# Redesigning a nanobody against CysL

The target is the HTH-type transcriptional regulator CysL from Flavobacteriales.

Target sequence: MAALNESFKGSIRLGASTTVAQYVLPKHLALFKKKFPEIQSELKDGNTEHIENLLAESKIDLGIVEGQSKRQNIKYIPFTKDEIVLCTGINNPTIKKTEITLSELQKLPLVIREQGSGSLEVIVSALKNVNVKFSHLNIEMILESSKSIKSYLLHSNAFAFLSVHSIFKELKNNELKIIDIKDLSIERYFYFIIQQGGSNHLKELFLKFMNRDNFKL

Starting nanobody, numbered sequentially along the chain: QVQLVESGGGLVQAGGSLRLSCTASGRTFSKLSMAWFRQAPGKERDRVSAISFTGLLTWYHDSVKGRFTISRDNAKNTVYLQMNSLKPEDTAVYYCAATRRRRPESIEDYDYWGQGTQVTVSS

The two are predicted to dock like this:
Amino acid sequence: MAALNESFKGSIRLGASTTVAQYVLPKHLALFKKKFPEIQSELKDGNTEHIENLLAESKIDLGIVEGQSKRQNIKYIPFTKDEIVLCTGINNPTIKKTEITLSELQKLPLVIREQGSGSLEVIVSALKNVNVKFSHLNIEMILESSKSIKSYLLHSNAFAFLSVHSIFKELKNNELKIIDIKDLSIERYFYFIIQQGGSNHLKELFLKFMNRDNFKL
Amino acid sequence: QVQLVESGGGLVQAGGSLRLSCTASGRTFSKLSMAWFRQAPGKERDRVSAISFTGLLTWYHDSVKGRFTISRDNAKNTVYLQMNSLKPEDTAVYYCAATRRRRPESIEDYDYWGQGTQVTVSS
Repeated sequence: MAALNESFKGSIRLGASTTVAQYVLPKHLALFKKKFPEIQSELKDGNTEHIENLLAESKIDLGIVEGQSKRQNIKYIPFTKDEIVLCTGINNPTIKKTEITLSELQKLPLVIREQGSGSLEVIVSALKNVNVKFSHLNIEMILESSKSIKSYLLHSNAFAFLSVHSIFKELKNNELKIIDIKDLSIERYFYFIIQQGGSNHLKELFLKFMNRDNFKL
Repeated sequence: QVQLVESGGGLVQAGGSLRLSCTASGRTFSKLSMAWFRQAPGKERDRVSAISFTGLLTWYHDSVKGRFTISRDNAKNTVYLQMNSLKPEDTAVYYCAATRRRRPESIEDYDYWGQGTQVTVSS
């Protein structure tokens, strides 16, 4: 049997939005490192706007984000699907039913992400499409990570829109519950982002790895 | 107009496994939330498991949690129920159901139903 001769070396600088960095990408990074142990990787996290800026400034080779805006000179490649749901602590007494109306949503104390968040951008756009102005929501707190938001929800009667990727554990452990909203569903993709003309061959290797059968999208 | 066709039912000994499949006709499978229900003789039809249209969100009845796994393949218009560690209490007719609602709350929210497939678990 011929010896394996694919010995990739070097470094790749990755950036990801906070949801992707915390709940989606780490499993893939562990498997990538296992397959290519001589590639050094680093991951920077931040909101989508920050990661797009790092890419534009050539401070990262490849990014993974969520967002609907398309910046010039950045190529957006679909990676995987996501669903954003309204959730709250399992013991929150404010809503006992499993579905609410858009009118009821506007009265709930909400925790949201910061400006520049891809998740916030997607939520605002989805609400606009059903004629709900974001300024009419009752915003209780702004927190800069899904992890902080989840902790806040567990100690308050607040609600938040979160990626399903970020709450699988809390749903399984019966710590958070999902509240459906009549006539509103929020879907999005996570995207790889690359700068046109960038030349790090390891980004192409990483993209190929992410699309192989063991990571099939 | 969606037609659902179940397969994979049959007789199995306790502790065994079966995999149910449900194939949907039509072009809208990727927009449908899917579920498996079961009905034993003399009992109401109960939801066993559900899966969102993206496949990312699943739900399991407590009686099957840890033993059953729901999944979907949108390219094949198919939803699956992998049933492991089967018990005689799992004996029922299993129905595939679908809805355009993103988070159906009750059996009345499901618009499309298959004809059912019998699962019999013997001791």

Every structure and binding effect described here is a computational prediction, not a measurement.

## Step 1

What happens when the nanobody takes T54Y in its CDR2 loop, together with R102F and R103K in CDR3?

Computed binding goes down, so the starting design stays. The replacements add two aromatic rings and remove a positive charge, but neither design can be placed reliably on the target, so contacts cannot explain the loss.

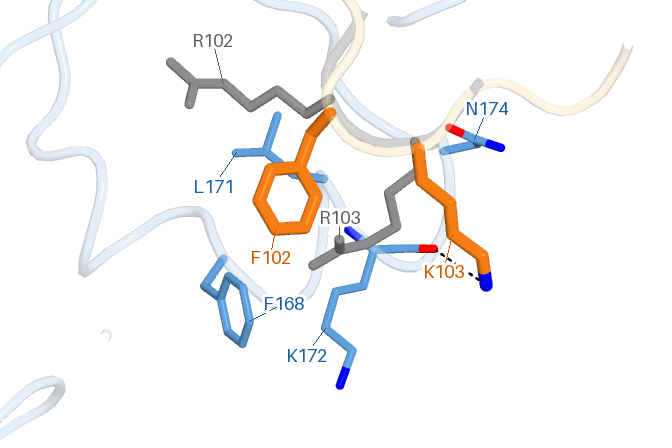
R102F and R103K near target Phe168, Leu171 and Lys172, with old side chains gray, new ones orange and target residues blue. Each close-up shows one of several predicted models, with close polar atoms joined by dashes; the description keeps to bonds found in a majority of the models.

## Step 2

What does R103K do alone?

Predicted binding is about the same, and the replacement is not kept. Lysine preserves arginine's positive charge, and the nanobody's position on the target remains uncertain.

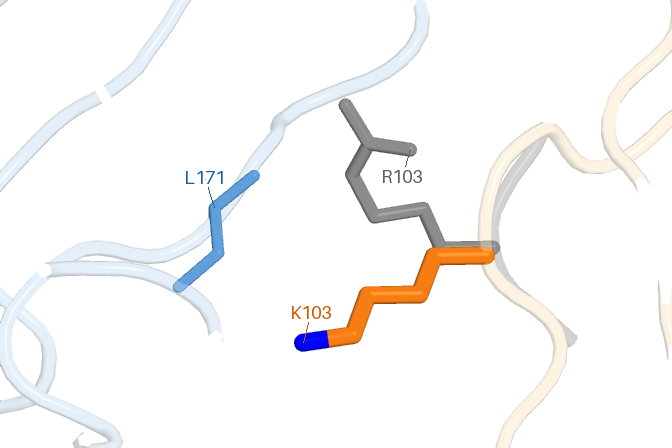
R103K beside target Leu171.

## Step 3

How does L56F, in CDR2, fare?

The variant is expected to be a weaker binder and is dropped. Phenylalanine is hydrophobic like leucine, though larger and flatter. Without a dependable model of the complex, the cause stays open.

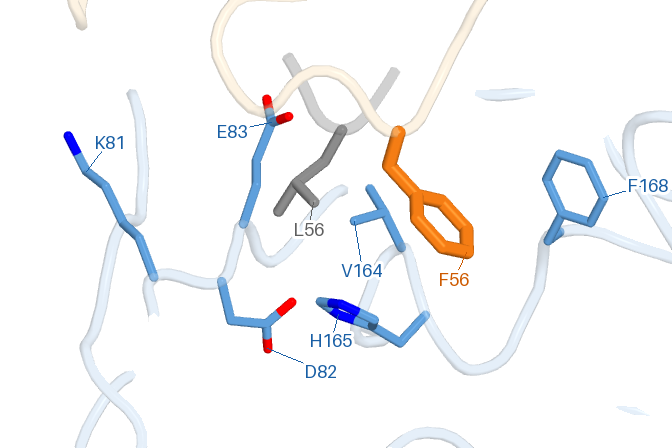
L56F with target Lys81, Asp82, Val164 and Phe168.

## Step 4

What if both neighboring CDR2 leucines change, through L56M and L57M?

The pair is predicted to destabilize the complex, so the leucines stay. Methionine trades a branched side chain for a more flexible one, but there are still no trustworthy contacts to compare.

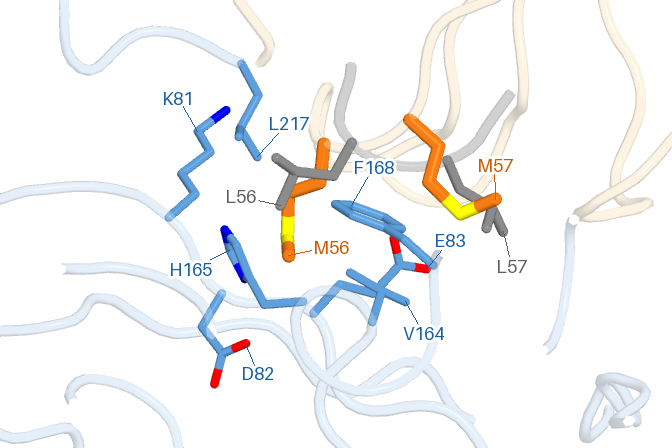
L56M and L57M near target Lys81, Val164, His165 and Phe168.

## Step 5

What comes of putting aromatic rings into CDR2 with T54W and L57Y?

Computed binding falls, leaving the starting sequence as the best design so far. Both replacements add bulk, though the placement is too uncertain to show whether crowding is responsible.

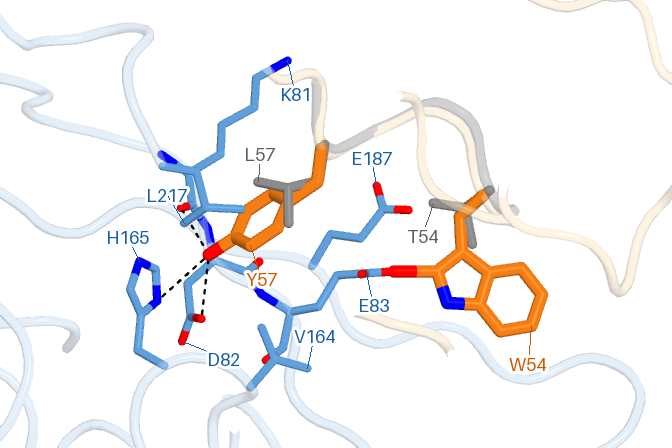
T54W and L57Y near target Lys81, Glu83, Val164 and Glu187.

## Step 6

Does R102K, an exchange of one positive side chain for another in CDR3, matter?

Yes: the modelled interface improves, and R102K is carried forward. The nanobody now takes a well-defined position, with its Lys102 resting against target Asp180 and hydrogen bonding to the backbone of target Leu184. Since the charge is unchanged, lysine's compact amino group may fit this spot better than arginine's broad guanidinium group.

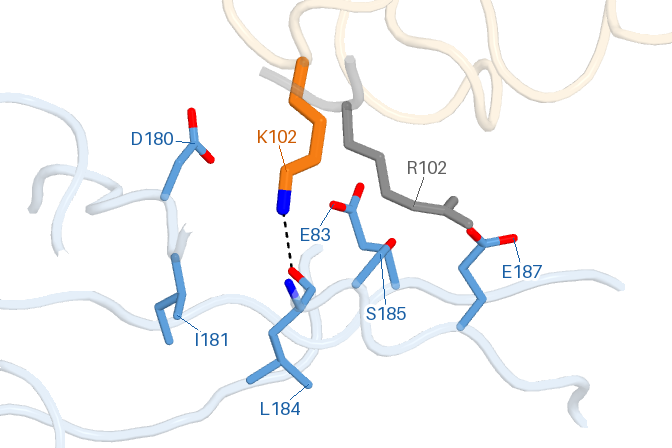
R102K with target Glu83, Asp180, Leu184 and Ser185.

## Step 7

How do T54N and T58I in CDR2 combine with R103Y in CDR3?

Computed binding holds roughly level, and none of them is adopted. In the nanobody, Thr54 lay against target Lys81, whereas Asn54 makes a backbone hydrogen bond to it and also hydrogen bonds to target Glu83 and Glu187. Position 58 has no lasting contact either way.

The nanobody's Arg103 formed salt bridges with target Glu83 and Asp180. Tyr103 replaces these with hydrogen bonds and adds contact with target Val85. The gains and losses may cancel.

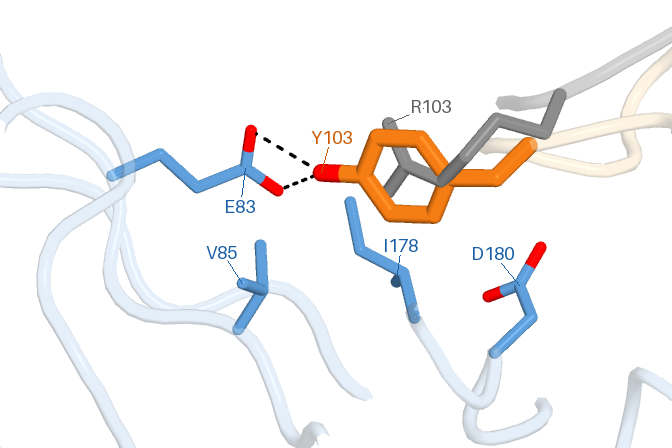
R103Y among target Glu83, Val85, Ile178 and Asp180.

## Step 8

What follows when R101G removes a CDR3 side chain?

The modelled interface deteriorates, so the nanobody keeps Arg101. That arginine only grazed target Thr98, and glycine makes a backbone hydrogen bond to target Ser185 instead. Other contacts shift too: nanobody Arg103 stops packing against target Ile178 and Asp180, and nanobody Leu57 moves from target Phe168 to Ile178. Glycine's flexibility may let the loops settle less favorably.

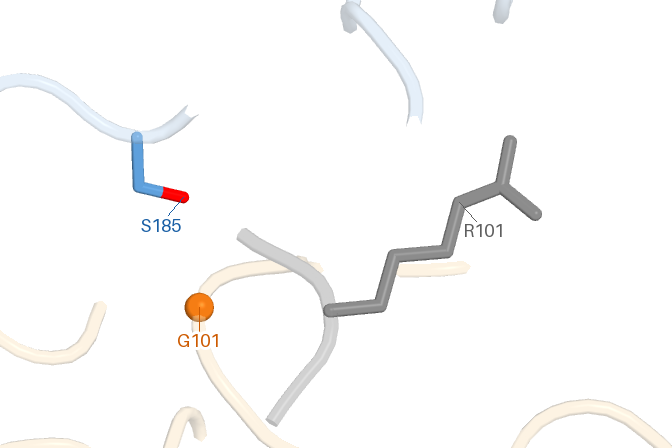
R101G beside target Ser185.

## Step 9

What is the effect of T54S, L56K and K102N together?

The result is expected to be a much weaker binder and is discarded. It no longer has a reliable position on the target. Nanobody Leu56 had nestled against target Asp82, Val164, His165 and Phe168, a partly hydrophobic patch that may tolerate lysine poorly. K102N also removes a positive charge beside target Asp180, and T54S trims the side chain next to target Lys81. Their separate shares in the loss are unknown.

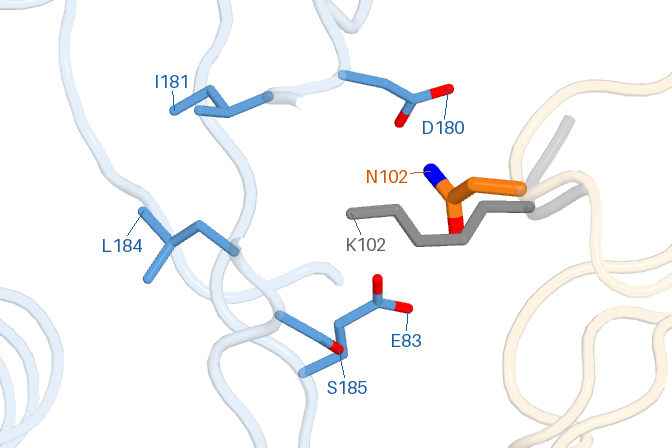
K102N with target Glu83, Asp180, Leu184 and Ser185.

## Step 10

Does lengthening an acidic CDR3 side chain with D109E make a difference?

Predicted binding hardly moves, and the best design so far stands. Neither side chain holds a steady contact with the target, which fits the result, although nanobody Thr54 picks up a contact with target Glu187.

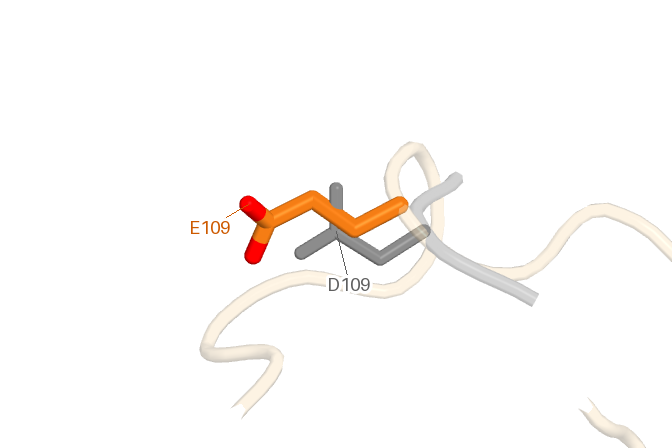
D109E, with no target residue close enough to draw.

## Step 11

What do T58I and R103Y do without T54N?

They are predicted to stabilize the complex, and both join R102K in the best design so far. Nanobody Tyr103 gives up arginine's salt bridges but lies across target Glu83, Val85, Ile178 and Asp180, with a hydrogen bond to Glu83 and a backbone hydrogen bond to Asp180. Nanobody Arg101 gains a hydrogen bond to target Thr98 as nanobody Glu105 loses one.

A ring with a polar tip plausibly suits this mixed hydrophobic and acidic surface. Position 58 still makes no steady contact, though an indirect contribution cannot be excluded. Comparison with step 7 suggests that T54N offsets the gain in this setting, despite its hydrogen bonds.

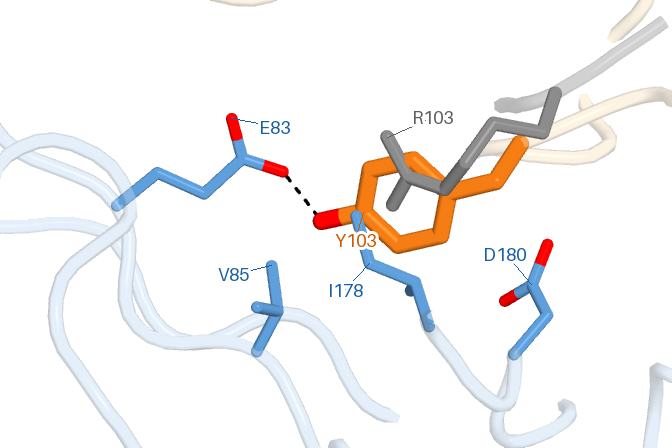
R103Y against target Glu83, Val85, Ile178 and Asp180.

## Step 12

How does D109E behave in this new background?

Computed binding is essentially unchanged, so the nanobody retains Asp109. The longer glutamate now reaches target Thr98 with a hydrogen bond that aspartate lacked, but such a bond may gain little over one to water.

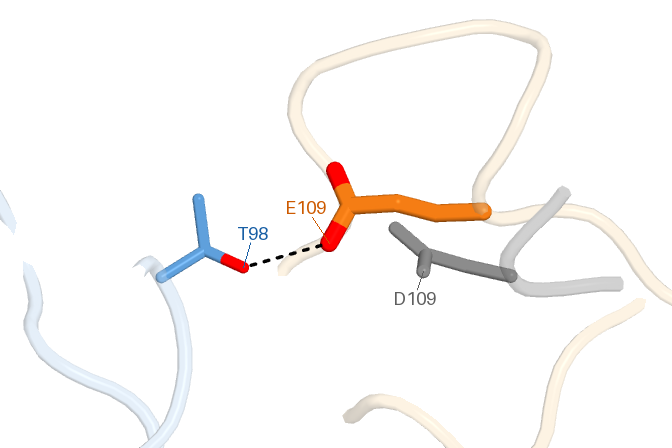
D109E beside target Thr98.

## Step 13

What happens with L56T and L57F in CDR2?

The modelled interface deteriorates sharply, and the pair is rejected. Previously, nanobody Leu56 touched target Lys81, Asp82 and Val164, while nanobody Leu57 touched target Val164 and Phe168. The variant cannot be placed with confidence. A smaller, polar residue next to a bulkier ring may spoil the fit around target Val164, though either replacement could be responsible.

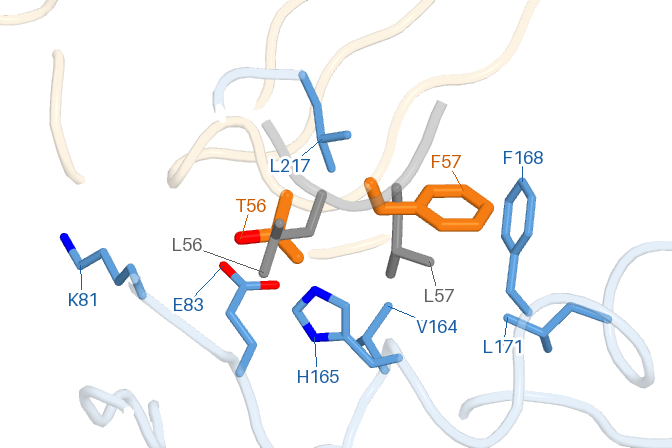
L56T and L57F near target Lys81, Val164, Phe168 and Leu171.

## Step 14

What if Y103K returns a positive charge to this CDR3 position?

Computed binding goes down steeply, and the nanobody keeps Tyr103. Lysine preserves only the backbone hydrogen bond to target Asp180, losing the hydrogen bond to target Glu83 and the ring's packing, including that against target Val85 and Ile178. This single replacement suggests that covering the surface matters more here than complementing its negative charge.

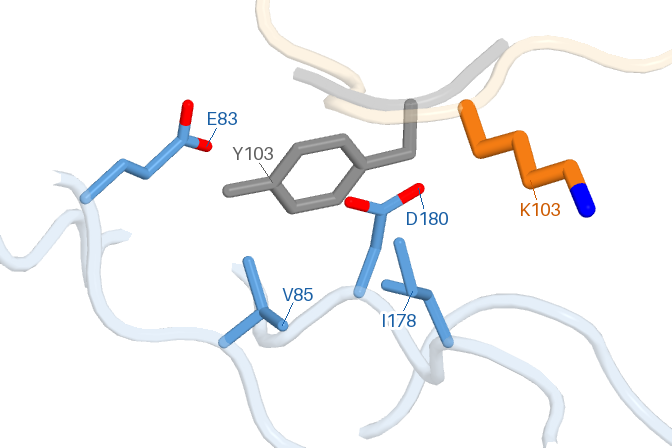
Y103K with target Glu83, Val85, Ile178 and Asp180.

## Step 15

How does the design respond to L56Q, L57I and Y103F?

This set is predicted to destabilize the complex severely and is not carried forward. No dependable arrangement remains. Glutamine makes nanobody position 56 polar and isoleucine reshapes position 57, both formerly against target Val164, while phenylalanine lacks the hydroxyl that could bond to target Glu83. Any of these could contribute.

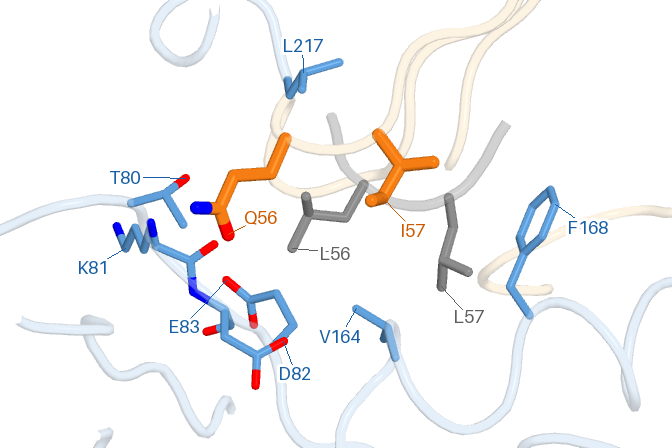
L56Q and L57I near target Lys81, Asp82, Val164 and Phe168.

## Step 16

What results from F53H and T54N in CDR2, combined with D109E?

The variant is expected to be a stronger binder, and all three replacements are kept. Nanobody His53 only brushes target Glu83 and Glu187, where phenylalanine packed against them. Nanobody Asn54 retains threonine's hydrogen bond to target Glu83 and trades its packing for a backbone hydrogen bond to target Lys81. Nanobody Glu109 just reaches target Thr98.

Elsewhere, nanobody Leu57 gains contact with target Leu171, nanobody Arg101 loses a salt bridge to target Glu99, and Lys65 in the nanobody framework approaches the similarly charged target Lys172. More polar CDR2 residues may suit the acidic surface, but the contact changes are mixed and no single replacement can take the credit.

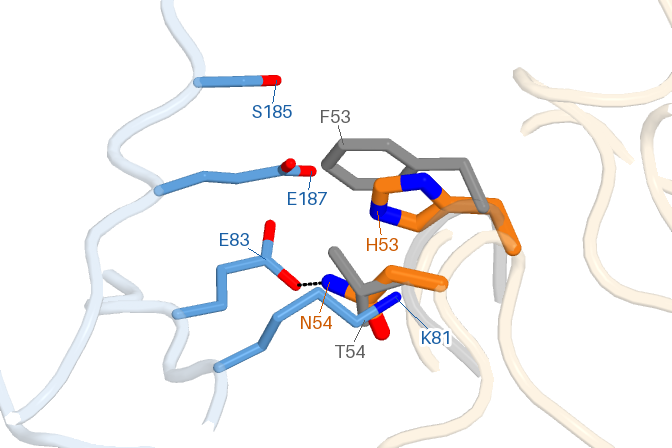
F53H and T54N with target Lys81, Glu83, Ser185 and Glu187.

## Step 17

What does a larger ring, Y103W, do in CDR3?

Computed binding goes up, and Y103W enters the best design so far. In the models for this comparison, nanobody Tyr103 sits differently than before, against target Leu171 and Ile178. Tryptophan touches the same residues, and its broader ring may cover them more fully. Nanobody Glu105 also gains contact with target Lys177, while nanobody Arg101 loses packing against target Asp180.

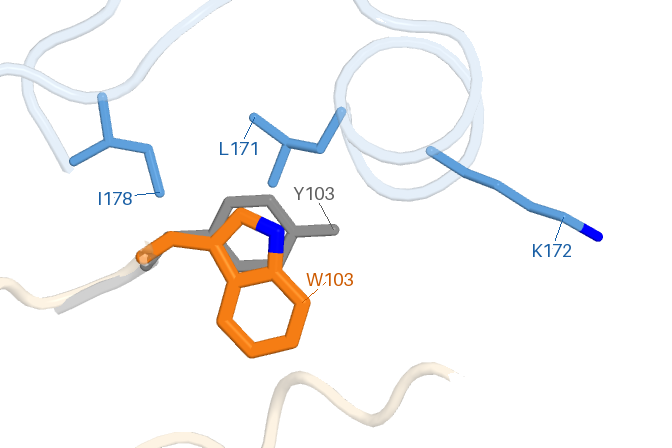
Y103W beside target Leu171, Lys172 and Ile178.

## Step 18

And what of an aromatic ring nearby in CDR3, through R101Y?

The modelled interface deteriorates, so the nanobody keeps Arg101. Tyrosine still rests on target Thr98 but loses arginine's salt bridge to target Asp180 and its hydrogen bond to the backbone of target Ile178. Nanobody Lys102 also loses a hydrogen bond to target Ser185. Position 101 appears to benefit from arginine's charge and reach, which neither tyrosine nor glycine reproduces.

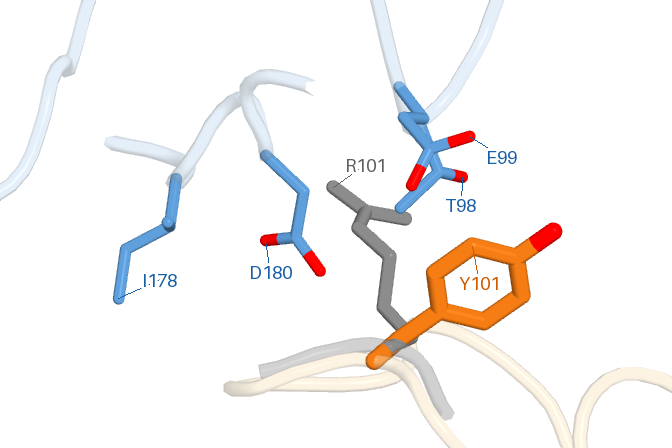
R101Y with target Thr98, Glu99, Ile178 and Asp180.

## The resulting design

The best design overall comes from step 17 and carries F53H, T54N, T58I, R102K, R103W and D109E. It is predicted to bind far better than the starting nanobody, with a confidently modelled interface.

Final sequence: QVQLVESGGGLVQAGGSLRLSCTASGRTFSKLSMAWFRQAPGKERDRVSAISHNGLLIWYHDSVKGRFTISRDNAKNTVYLQMNSLKPEDTAVYYCAATRRKWPESIEEYDYWGQGTQVTVSS

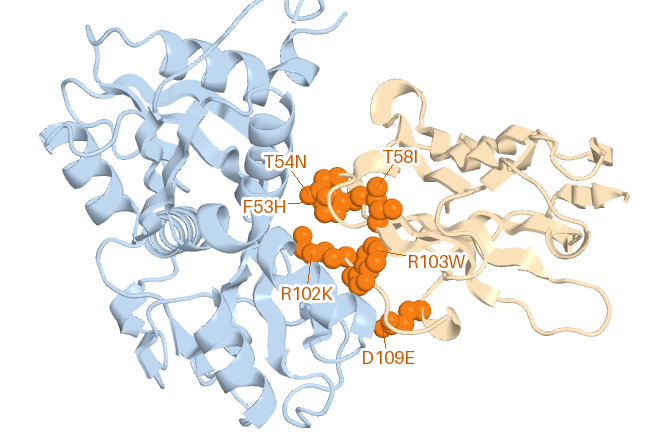
The whole final complex, with the target pale blue, the nanobody pale orange and side chains that differ from the start as orange spheres.

## What this target wants from a binder

In CDR3, the predictions favor two positive residues followed by a large aromatic one. Nanobody Arg101 pairs with target Asp180. Nanobody Lys102, preferred over arginine, ends up forming a salt bridge with target Glu83 and hydrogen bonds with target Asp180 and Ser185. At position 103, tryptophan against target Leu171 and Ile178 is favored over tyrosine, and tyrosine strongly over lysine.

In CDR2, the predictions favor leucines at 56 and 57, around target Val164. Every variant that changes either has lower computed binding, although only L56F is tested alone. Nanobody Asn54 hydrogen bonds to target Glu83 and Glu187, but it appears in a predicted gain only alongside F53H and D109E.

The models argue against disturbing the leucine pair, putting glycine or tyrosine at 101, or trading the ring at 103 for lysine. They also caution against counting on an added hydrogen bond, since the one from nanobody Glu109 to target Thr98 leaves predicted binding about where it was.